The binder covered a largely nonpolar stretch of a hotdog fold domain-containing protein from an unclassified Pseudomonas, where the face of a helix lay beside an exposed strand edge. A 74-residue minibinder set one strand along that edge and two helices over the neighbouring surface. All structures and binding outcomes described here were computer predictions, and none was measured.

Target sequence: MTFQSRRYQPLRGYSGARPTASHAASASCCRSNHLQSVHAIALCNAAELAGGMMTEVSIPSGARWIPKGMTVEYLAKAKTSVHAIADGSEIDWESFGDKVVPVDIFDEGGVKVFTARITMNVKAG

Starting binder: PGLVIVIKNRKKNPKAMKEVTKAVQKAAEELEKLLESEDDDDGGEKLMAKFTEKMQEAEREAAKKYKEAEKKDS

A model of the two together, with the target as the first chain:
Amino acid sequence: MTFQSRRYQPLRGYSGARPTASHAASASCCRSNHLQSVHAIALCNAAELAGGMMTEVSIPSGARWIPKGMTVEYLAKAKTSVHAIADGSEIDWESFGDKVVPVDIFDEGGVKVFTARITMNVKAG
Amino acid sequence: PGLVIVIKNRKKNPKAMKEVTKAVQKAAEELEKLLESEDDDDGGEKLMAKFTEKMQEAEREAAKKYKEAEKKDS
Repeated sequence: MTFQSRRYQPLRGYSGARPTASHAASASCCRSNHLQSVHAIALCNAAELAGGMMTEVSIPSGARWIPKGMTVEYLAKAKTSVHAIADGSEIDWESFGDKVVPVDIFDEGGVKVFTARITMNVKAG
Repeated sequence: PGLVIVIKNRKKNPKAMKEVTKAVQKAAEELEKLLESEDDDDGGEKLMAKFTEKMQEAEREAAKKYKEAEKKDS
């Protein structure tokens, strides 16, 4: 299989503007890490970091967010160094509710090797 | 080998976003070193705990820098 789509189970523990517990969301994303390569773990972790930080800096002052889940697709082998792009430029951060944060990962040749869609729930603090 | 993280959002303060990008990139580099140096015998639980700590540190630093930039914009 050249790519997969799956739902990860998030855990919640965020309070205020800074998440305090996202360990289970990361573990769900990389749940099979001892059965998969270290590179697969790194791709999931990069997507969570990129998406989480983009959400943090985008939401209104005083709002909070929690990850509800993430779907990922492994599209190609990562043969080189990679870069992750979390693009929230088209998301309406002024409203509350669920936002789908896209994160794509590309190799040095511009080949998309990984894509994620992270559902972030944004609420008033 | 490297991992570069780029964050794009609609509300841009170049100084604030530069500092967020630096914090995130520093965390990514430390995670790469952690993955290279750590044994995964425990199914990666220890590795994931360290990653969570680094992610939280990056988020704290980025939130601080972003809030400082917001004060200038108010």

Each candidate was made from the best design so far, called the parent, and compared with it. Every swap was in the binder, and its contacts are with target residues.

The first candidate carried V to I at position 6 and T to D at position 52. The strand valine had hydrogen-bonded through its backbone to target A84 and A86 and rested on I85; the helix threonine had touched H23. With both swaps present, the binder's hold was predicted to tighten, and this became the parent. The isoleucine kept the valine's contacts, the aspartate found no steady partner, and binder R10 and K12 gained hydrogen bonds as the pose shifted. That shift made the gain hard to assign to either swap.

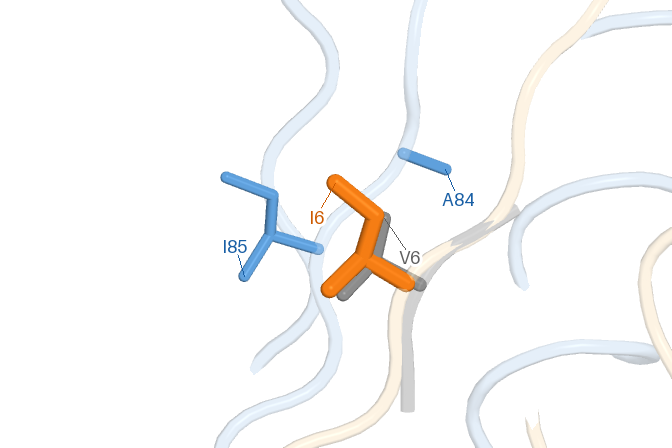
V to I at position 6 beside target A84 and I85, with the old side chain gray, the new one orange and target residues blue. In every panel, a dashed line is a polar contact in that particular model; the text counts only contacts that most of the models share.

Next came L to M at position 3, which had touched target A46, and N to K at position 9, which had touched M54 and hydrogen-bonded to S58. Compared with the parent, the pair was predicted to reduce affinity and was dropped. The methionine added V82, but the lysine lay against M54 and V57 without the S58 bond. Binder R10 and K12 also lost polar contacts, suggesting a disturbed loop.

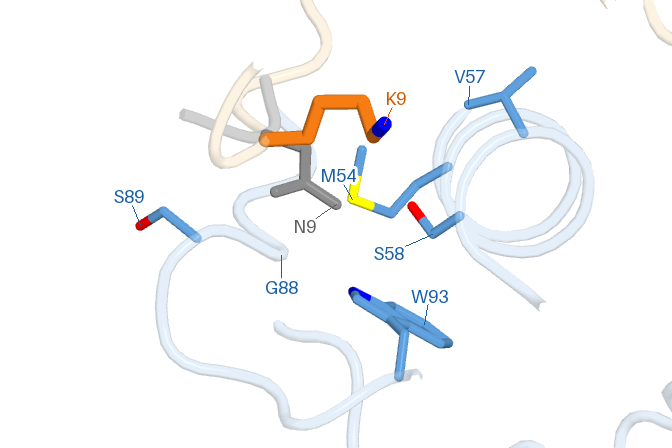
N to K at position 9, with target M54, V57 and S58.

Another candidate combined V to N at position 4 with I to L at position 7. The valine had paired with the backbone of target V82 and A84 and leaned on H83; the isoleucine had touched M53 and M54. Predicted affinity decreased, and the parent stayed. The asparagine kept the same partners, while the leucine traded M53 for A50. Asparagine's poor fit to strands was a possible cause, though the swaps were not separated.

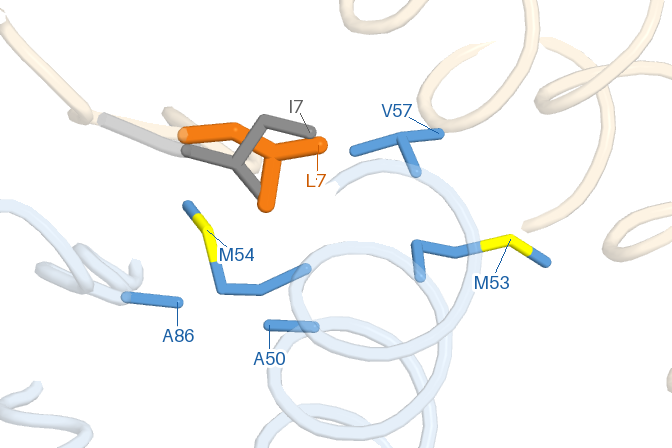
I to L at position 7 among target A50, M53 and M54.

The binder was then modified through I to Y at position 6, on target I85, and M to R at position 55, on E48 and L49. Its predicted affinity held steady, and neither swap was kept. The tyrosine added H83 and the arginine formed a salt bridge with E48. However, binder D52 now lay near the like-charged E48 and binder N9 left M54, so gains and costs may have cancelled.

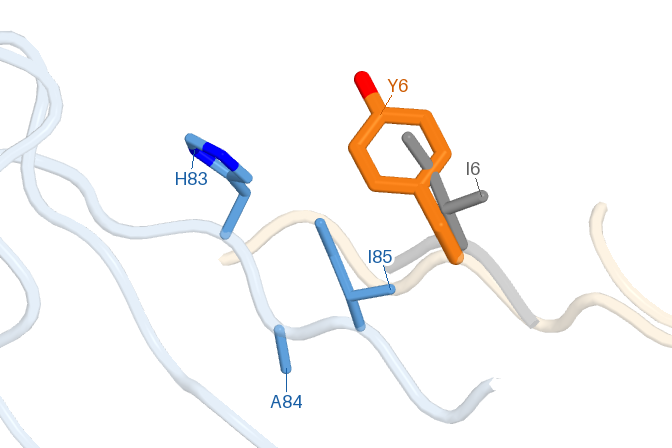
I to Y at position 6, with target H83, A84 and I85.

Y to A at position 66 replaced a ring in the second helix that had rested on target V57. With alanine there, the modelled hold loosened, and the tyrosine was retained. The candidate could not be placed reliably on the target, leaving its contacts uncertain. Losing nonpolar cover over V57 was a plausible explanation.

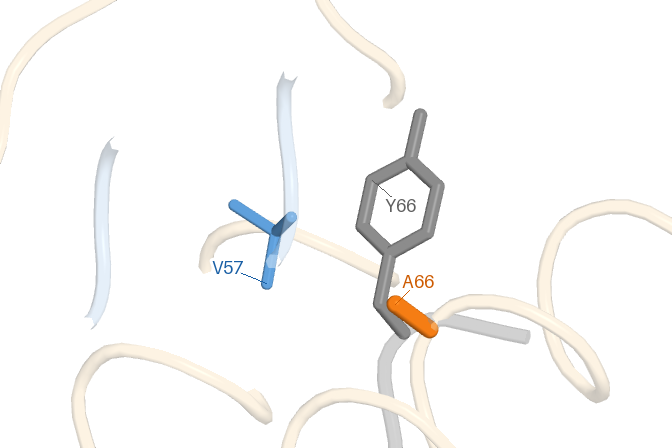
Y to A at position 66 near target V57, with the variant laid onto the earlier design's pose.

E to M at position 59 changed a residue lying against target M53 and W65. The swap was predicted to preserve affinity, so the parent was unchanged. Methionine kept both partners and added Y8 and G52, while binder N9 lost M54. A flexible nonpolar chain seemed to fit these surroundings without offering a net advantage.

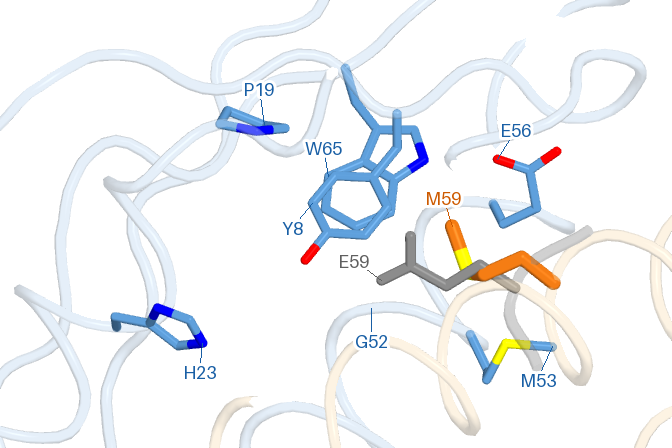
E to M at position 59, with target Y8, G52, M53 and W65.

The following candidate had I to V at position 5, which had touched target L49 and A50, and G to S at position 44, which had only grazed R31. Computed affinity matched the parent's, and both swaps were set aside. The shorter valine gave up L49, and the serine hydrogen-bonded to R31. These changes may have offset each other, or both may have been minor.

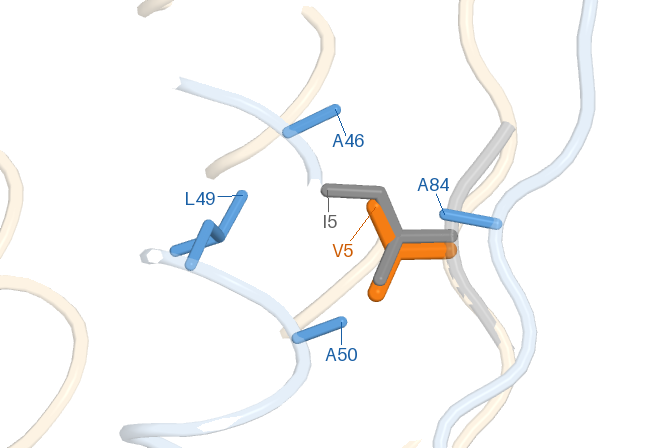
I to V at position 5, with target A46, L49 and A50.

G to H at position 2 was then paired with I to L at position 7. The glycine's backbone had bonded to target S81 and V82, and the isoleucine had touched M53 and M54. Predicted affinity rose, making this the parent. The histidine kept only the V82 bond, whereas the leucine spanned A50, M53 and M54, and binder I6 reached H83. Since the same leucine had appeared in a less favored candidate, its companion swap evidently mattered: asparagine at position 4 may have hurt, histidine here may have helped, or both.

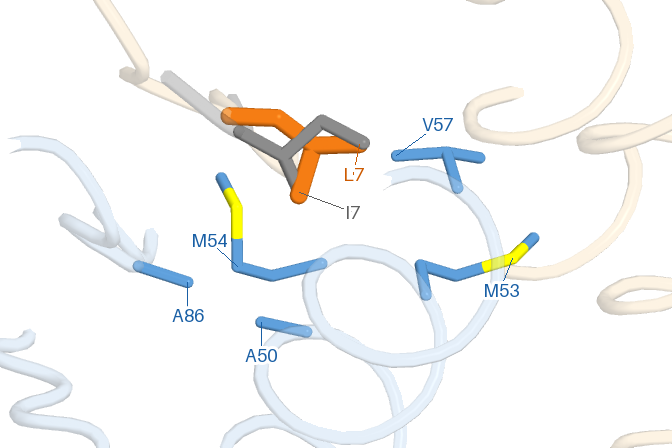
I to L at position 7, with target A50, M53, M54 and V57.

M to L at position 17, which had rested on target V57, came with D to N at position 52, which had brushed R18. Given these swaps, the hold was expected to loosen, and they were discarded. The leucine scarcely reached V57 and the asparagine had no steady contact. Methionine's reach may have been needed, although removing a negative charge near R18 could also have contributed.

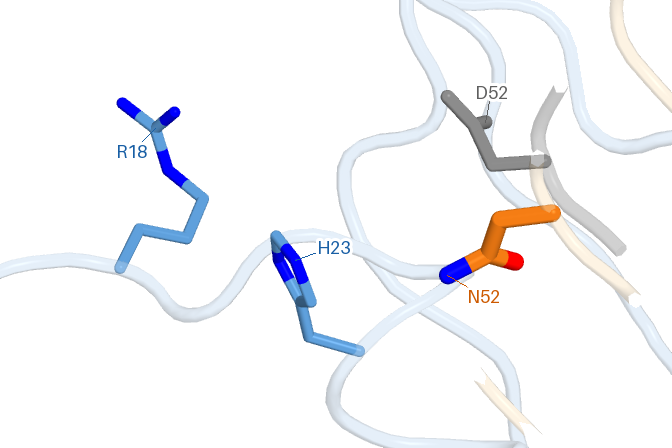
D to N at position 52, with target R18 and H23.

V to I at position 20 added one carbon to a first-helix residue touching target V57. This was predicted to reduce affinity sharply, and valine stayed. The isoleucine still met V57, but binder L7 lost M53, binder A27 lost L49, and binder K12 lost its bond to the V57 backbone. Such scattered losses suggested a tight site where extra bulk displaced the surrounding structure.

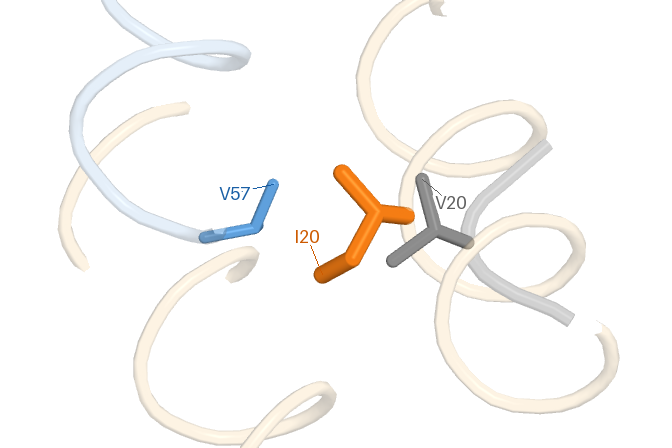
V to I at position 20 beside target V57.

One candidate joined R to E at position 10 with D to E at position 42. The arginine had touched target S89, bonded to it through the backbone and formed a salt bridge with E90; the aspartate had no regular partner. Predicted affinity decreased, and the parent stood. The new glutamate at position 10 only skimmed S89, position 42 remained free, and binder N9 lost its S58 bond. Placing a negative charge near E90 was the likeliest cause.

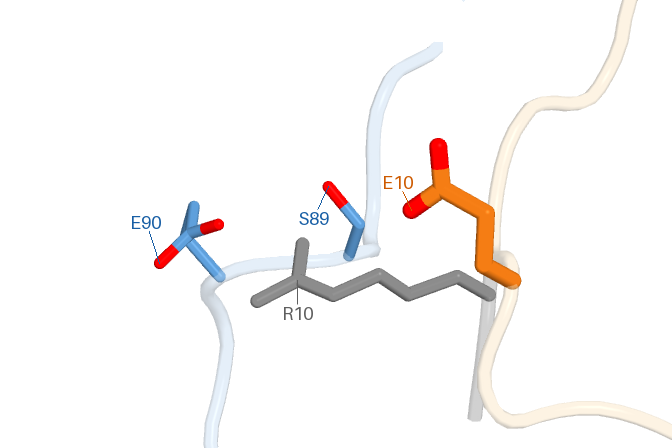
R to E at position 10, with target S89 and E90.

The binder next received V to A at position 24, on target M53, and E to F at position 59, then against G52, M53, E56 and W65. Its computed affinity rose, and both swaps passed into the new parent. The alanine still touched M53, while the phenylalanine met Y14, G52, M53 and W65. A ring plausibly suited this partly aromatic patch, where methionine had brought no gain, and the smaller alanine may have made room. Neither swap was tested alone.

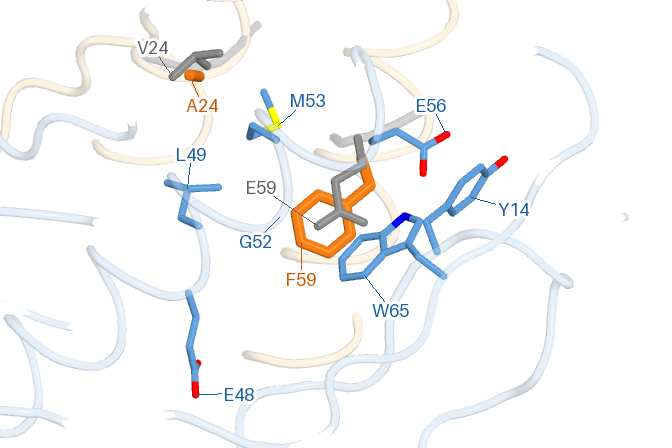
E to F at position 59 and V to A at position 24, with target Y14, G52, M53 and W65.

T to E at position 21 altered a first-helix residue with no lasting target contact. With glutamate present, the hold was predicted to tighten, and the swap was carried forward. The glutamate made no steady contact either, although binder L7 gained M54, L35 gained I41 and M55 gained N45. No direct interaction explained the result; glutamate's greater preference for helices may have helped.

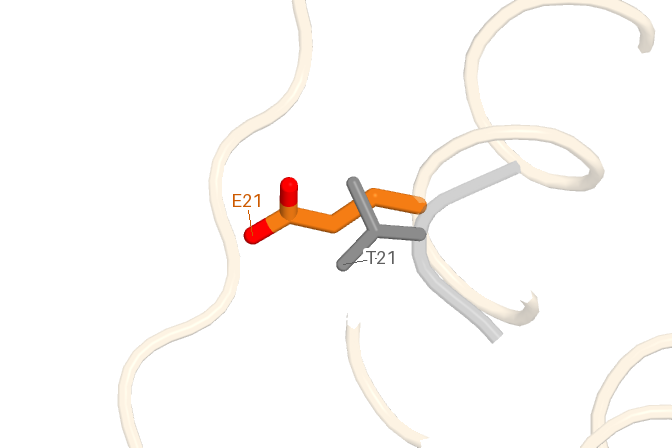
T to E at position 21, with no target residue close enough to be drawn.

L to I at position 3 changed a strand residue that had touched target A46. The swap was predicted to enhance affinity and entered the parent. Isoleucine reached A42 and V82 as well as A46, bridging the target's helix and strand. Methionine had also reached V82 in a candidate that fared worse, so the advantage may have lain in the A42 contact or in isoleucine's strand-favoring branched shape.

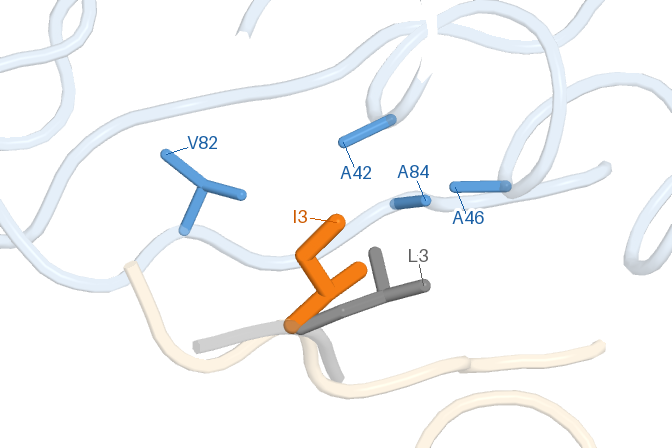
L to I at position 3 among target A42, A46 and V82.

A further candidate carried R to P at position 10 and K to L at position 12. The arginine had engaged target S89 and E90; the lysine had bonded to the V57 backbone and touched S58. Modelled affinity matched the parent's, and neither swap was adopted. Proline rested on S89 and leucine on V57 and S58, without the former polar bonds. The E90 salt bridge thus appeared dispensable, at least with this added nonpolar contact.

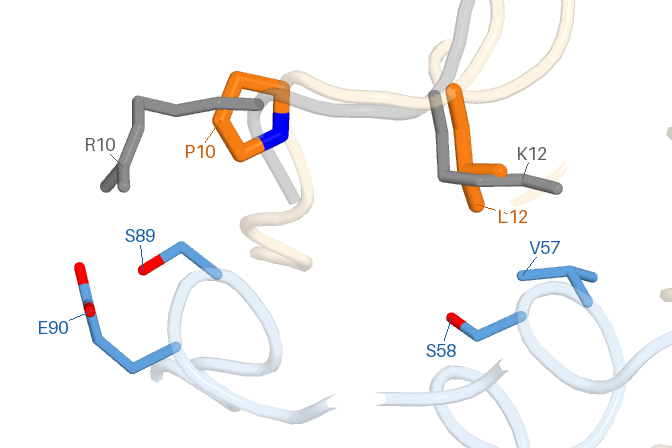
K to L at position 12 and R to P at position 10, with target V57, S58, S89 and E90.

The second helix was modified through Q to E at position 56, which had grazed target Y14 and P19, and A to G at position 62, which had touched M53. Predicted affinity held steady, leaving the parent in place. The glutamate brushed R6 and the glycine made only faint contact with M53 and V57. Binder V20 gained M53 and binder F59 gained E56, perhaps compensating for the lost methyl group.

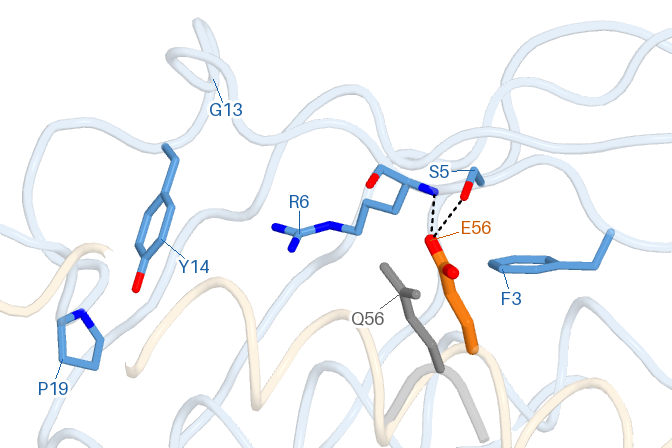
Q to E at position 56, with target R6, Y14 and P19.

M to R at position 17, on target V57, was combined with A to F at position 28, just within reach of L49. With these swaps, the hold was predicted to loosen greatly, and both were rejected. The phenylalanine met A42, N45, A46 and L49, but the arginine left V57 and binder N9 lost S58 and G88. The ring may have wedged the surfaces apart, or the charged arginine may have been a poor substitute beside V57.

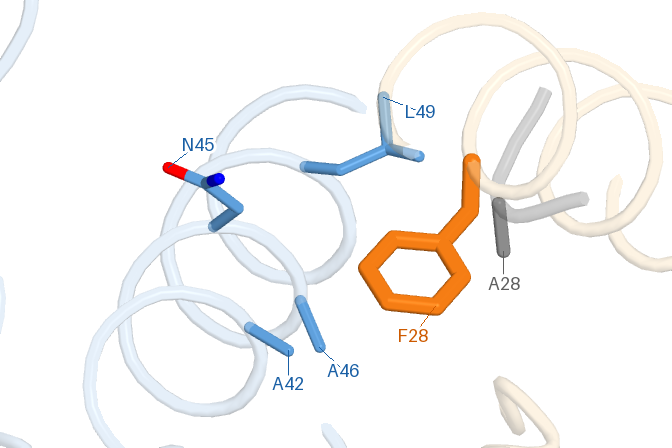
A to F at position 28, with target A42, N45, A46 and L49.

E to M at position 36 replaced a first-helix residue without a steady partner. It was predicted to preserve affinity and was not taken up. The methionine merely grazed target V38, probably too lightly for its nonpolar character to matter.

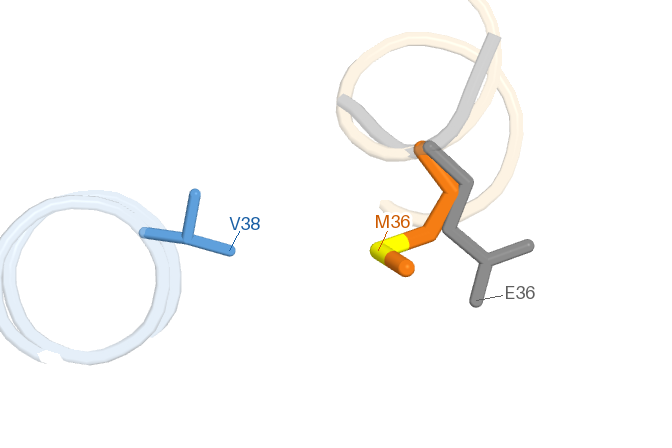
E to M at position 36 near target V38.

L to V at position 7 shortened a side chain that had been touching target A50 and M53. Predicted affinity matched the parent's, and leucine remained. The valine exchanged A50 for M54 while keeping M53, suggesting that this site accepted several aliphatic shapes.

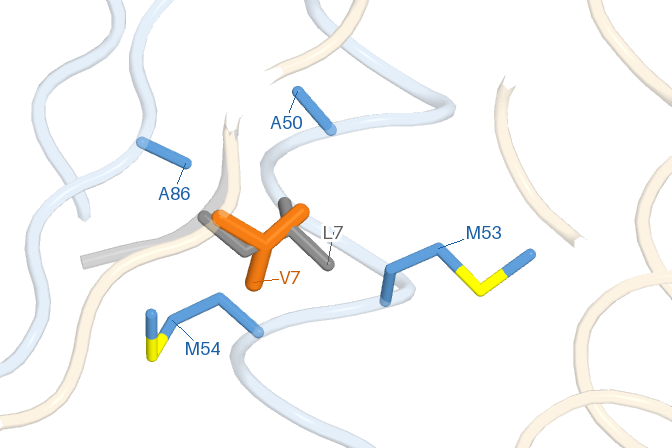
L to V at position 7, with target A50, M53 and M54.

The best design overall was the parent formed by L to I at position 3. It also carried H2, I6, L7, E21, A24, D52 and F59. It was predicted to bind far better than the starting design, and its interface was modelled with confidence.

Final binder: PHIVIILKNRKKNPKAMKEVEKAAQKAAEELEKLLESEDDDDGGEKLMAKFDEKMQEAFREAAKKYKEAEKKDS

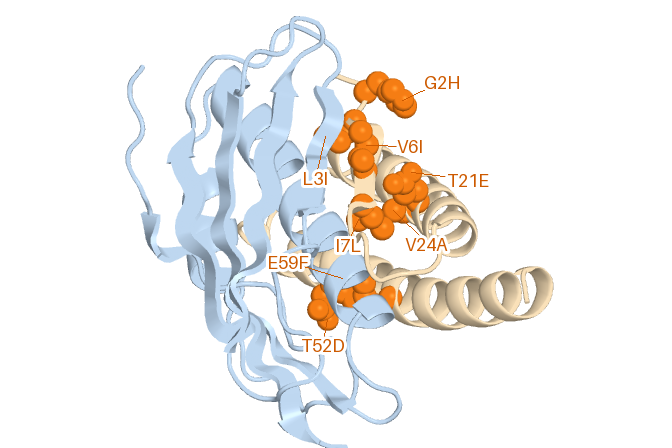
The whole final complex, with the target pale blue, the binder pale orange and side chains that differ from the start as orange spheres.

The predictions favored a binder whose strand paired with the target backbone from V82 to G88, through positions 2, 4, 6 and 8. Aliphatic side chains at positions 3, 5 and 7 covered the target helix from A42 to M53, with isoleucine preferred at 3 and some latitude at 5 and 7. Target V57 was best covered by binder M17, V20 and Y66, with no extra bulk at 20 and no truncation at 66. Phenylalanine at 59, together with alanine at 24, suited the patch around target M53 and W65. In the loop, the favored designs kept binder N9 bonded to target S58, while away from the interface they preferred glutamate at 21.

The predictions argued against negative charge near target E90, asparagine at 4, lysine at 9, leucine or arginine at 17, and a large ring at 28, though each was tried only alongside another swap. Added contacts alone did not ensure a predicted gain, and the favored side chains were generally those that fitted while leaving the strand pairing and the cover over V57 intact.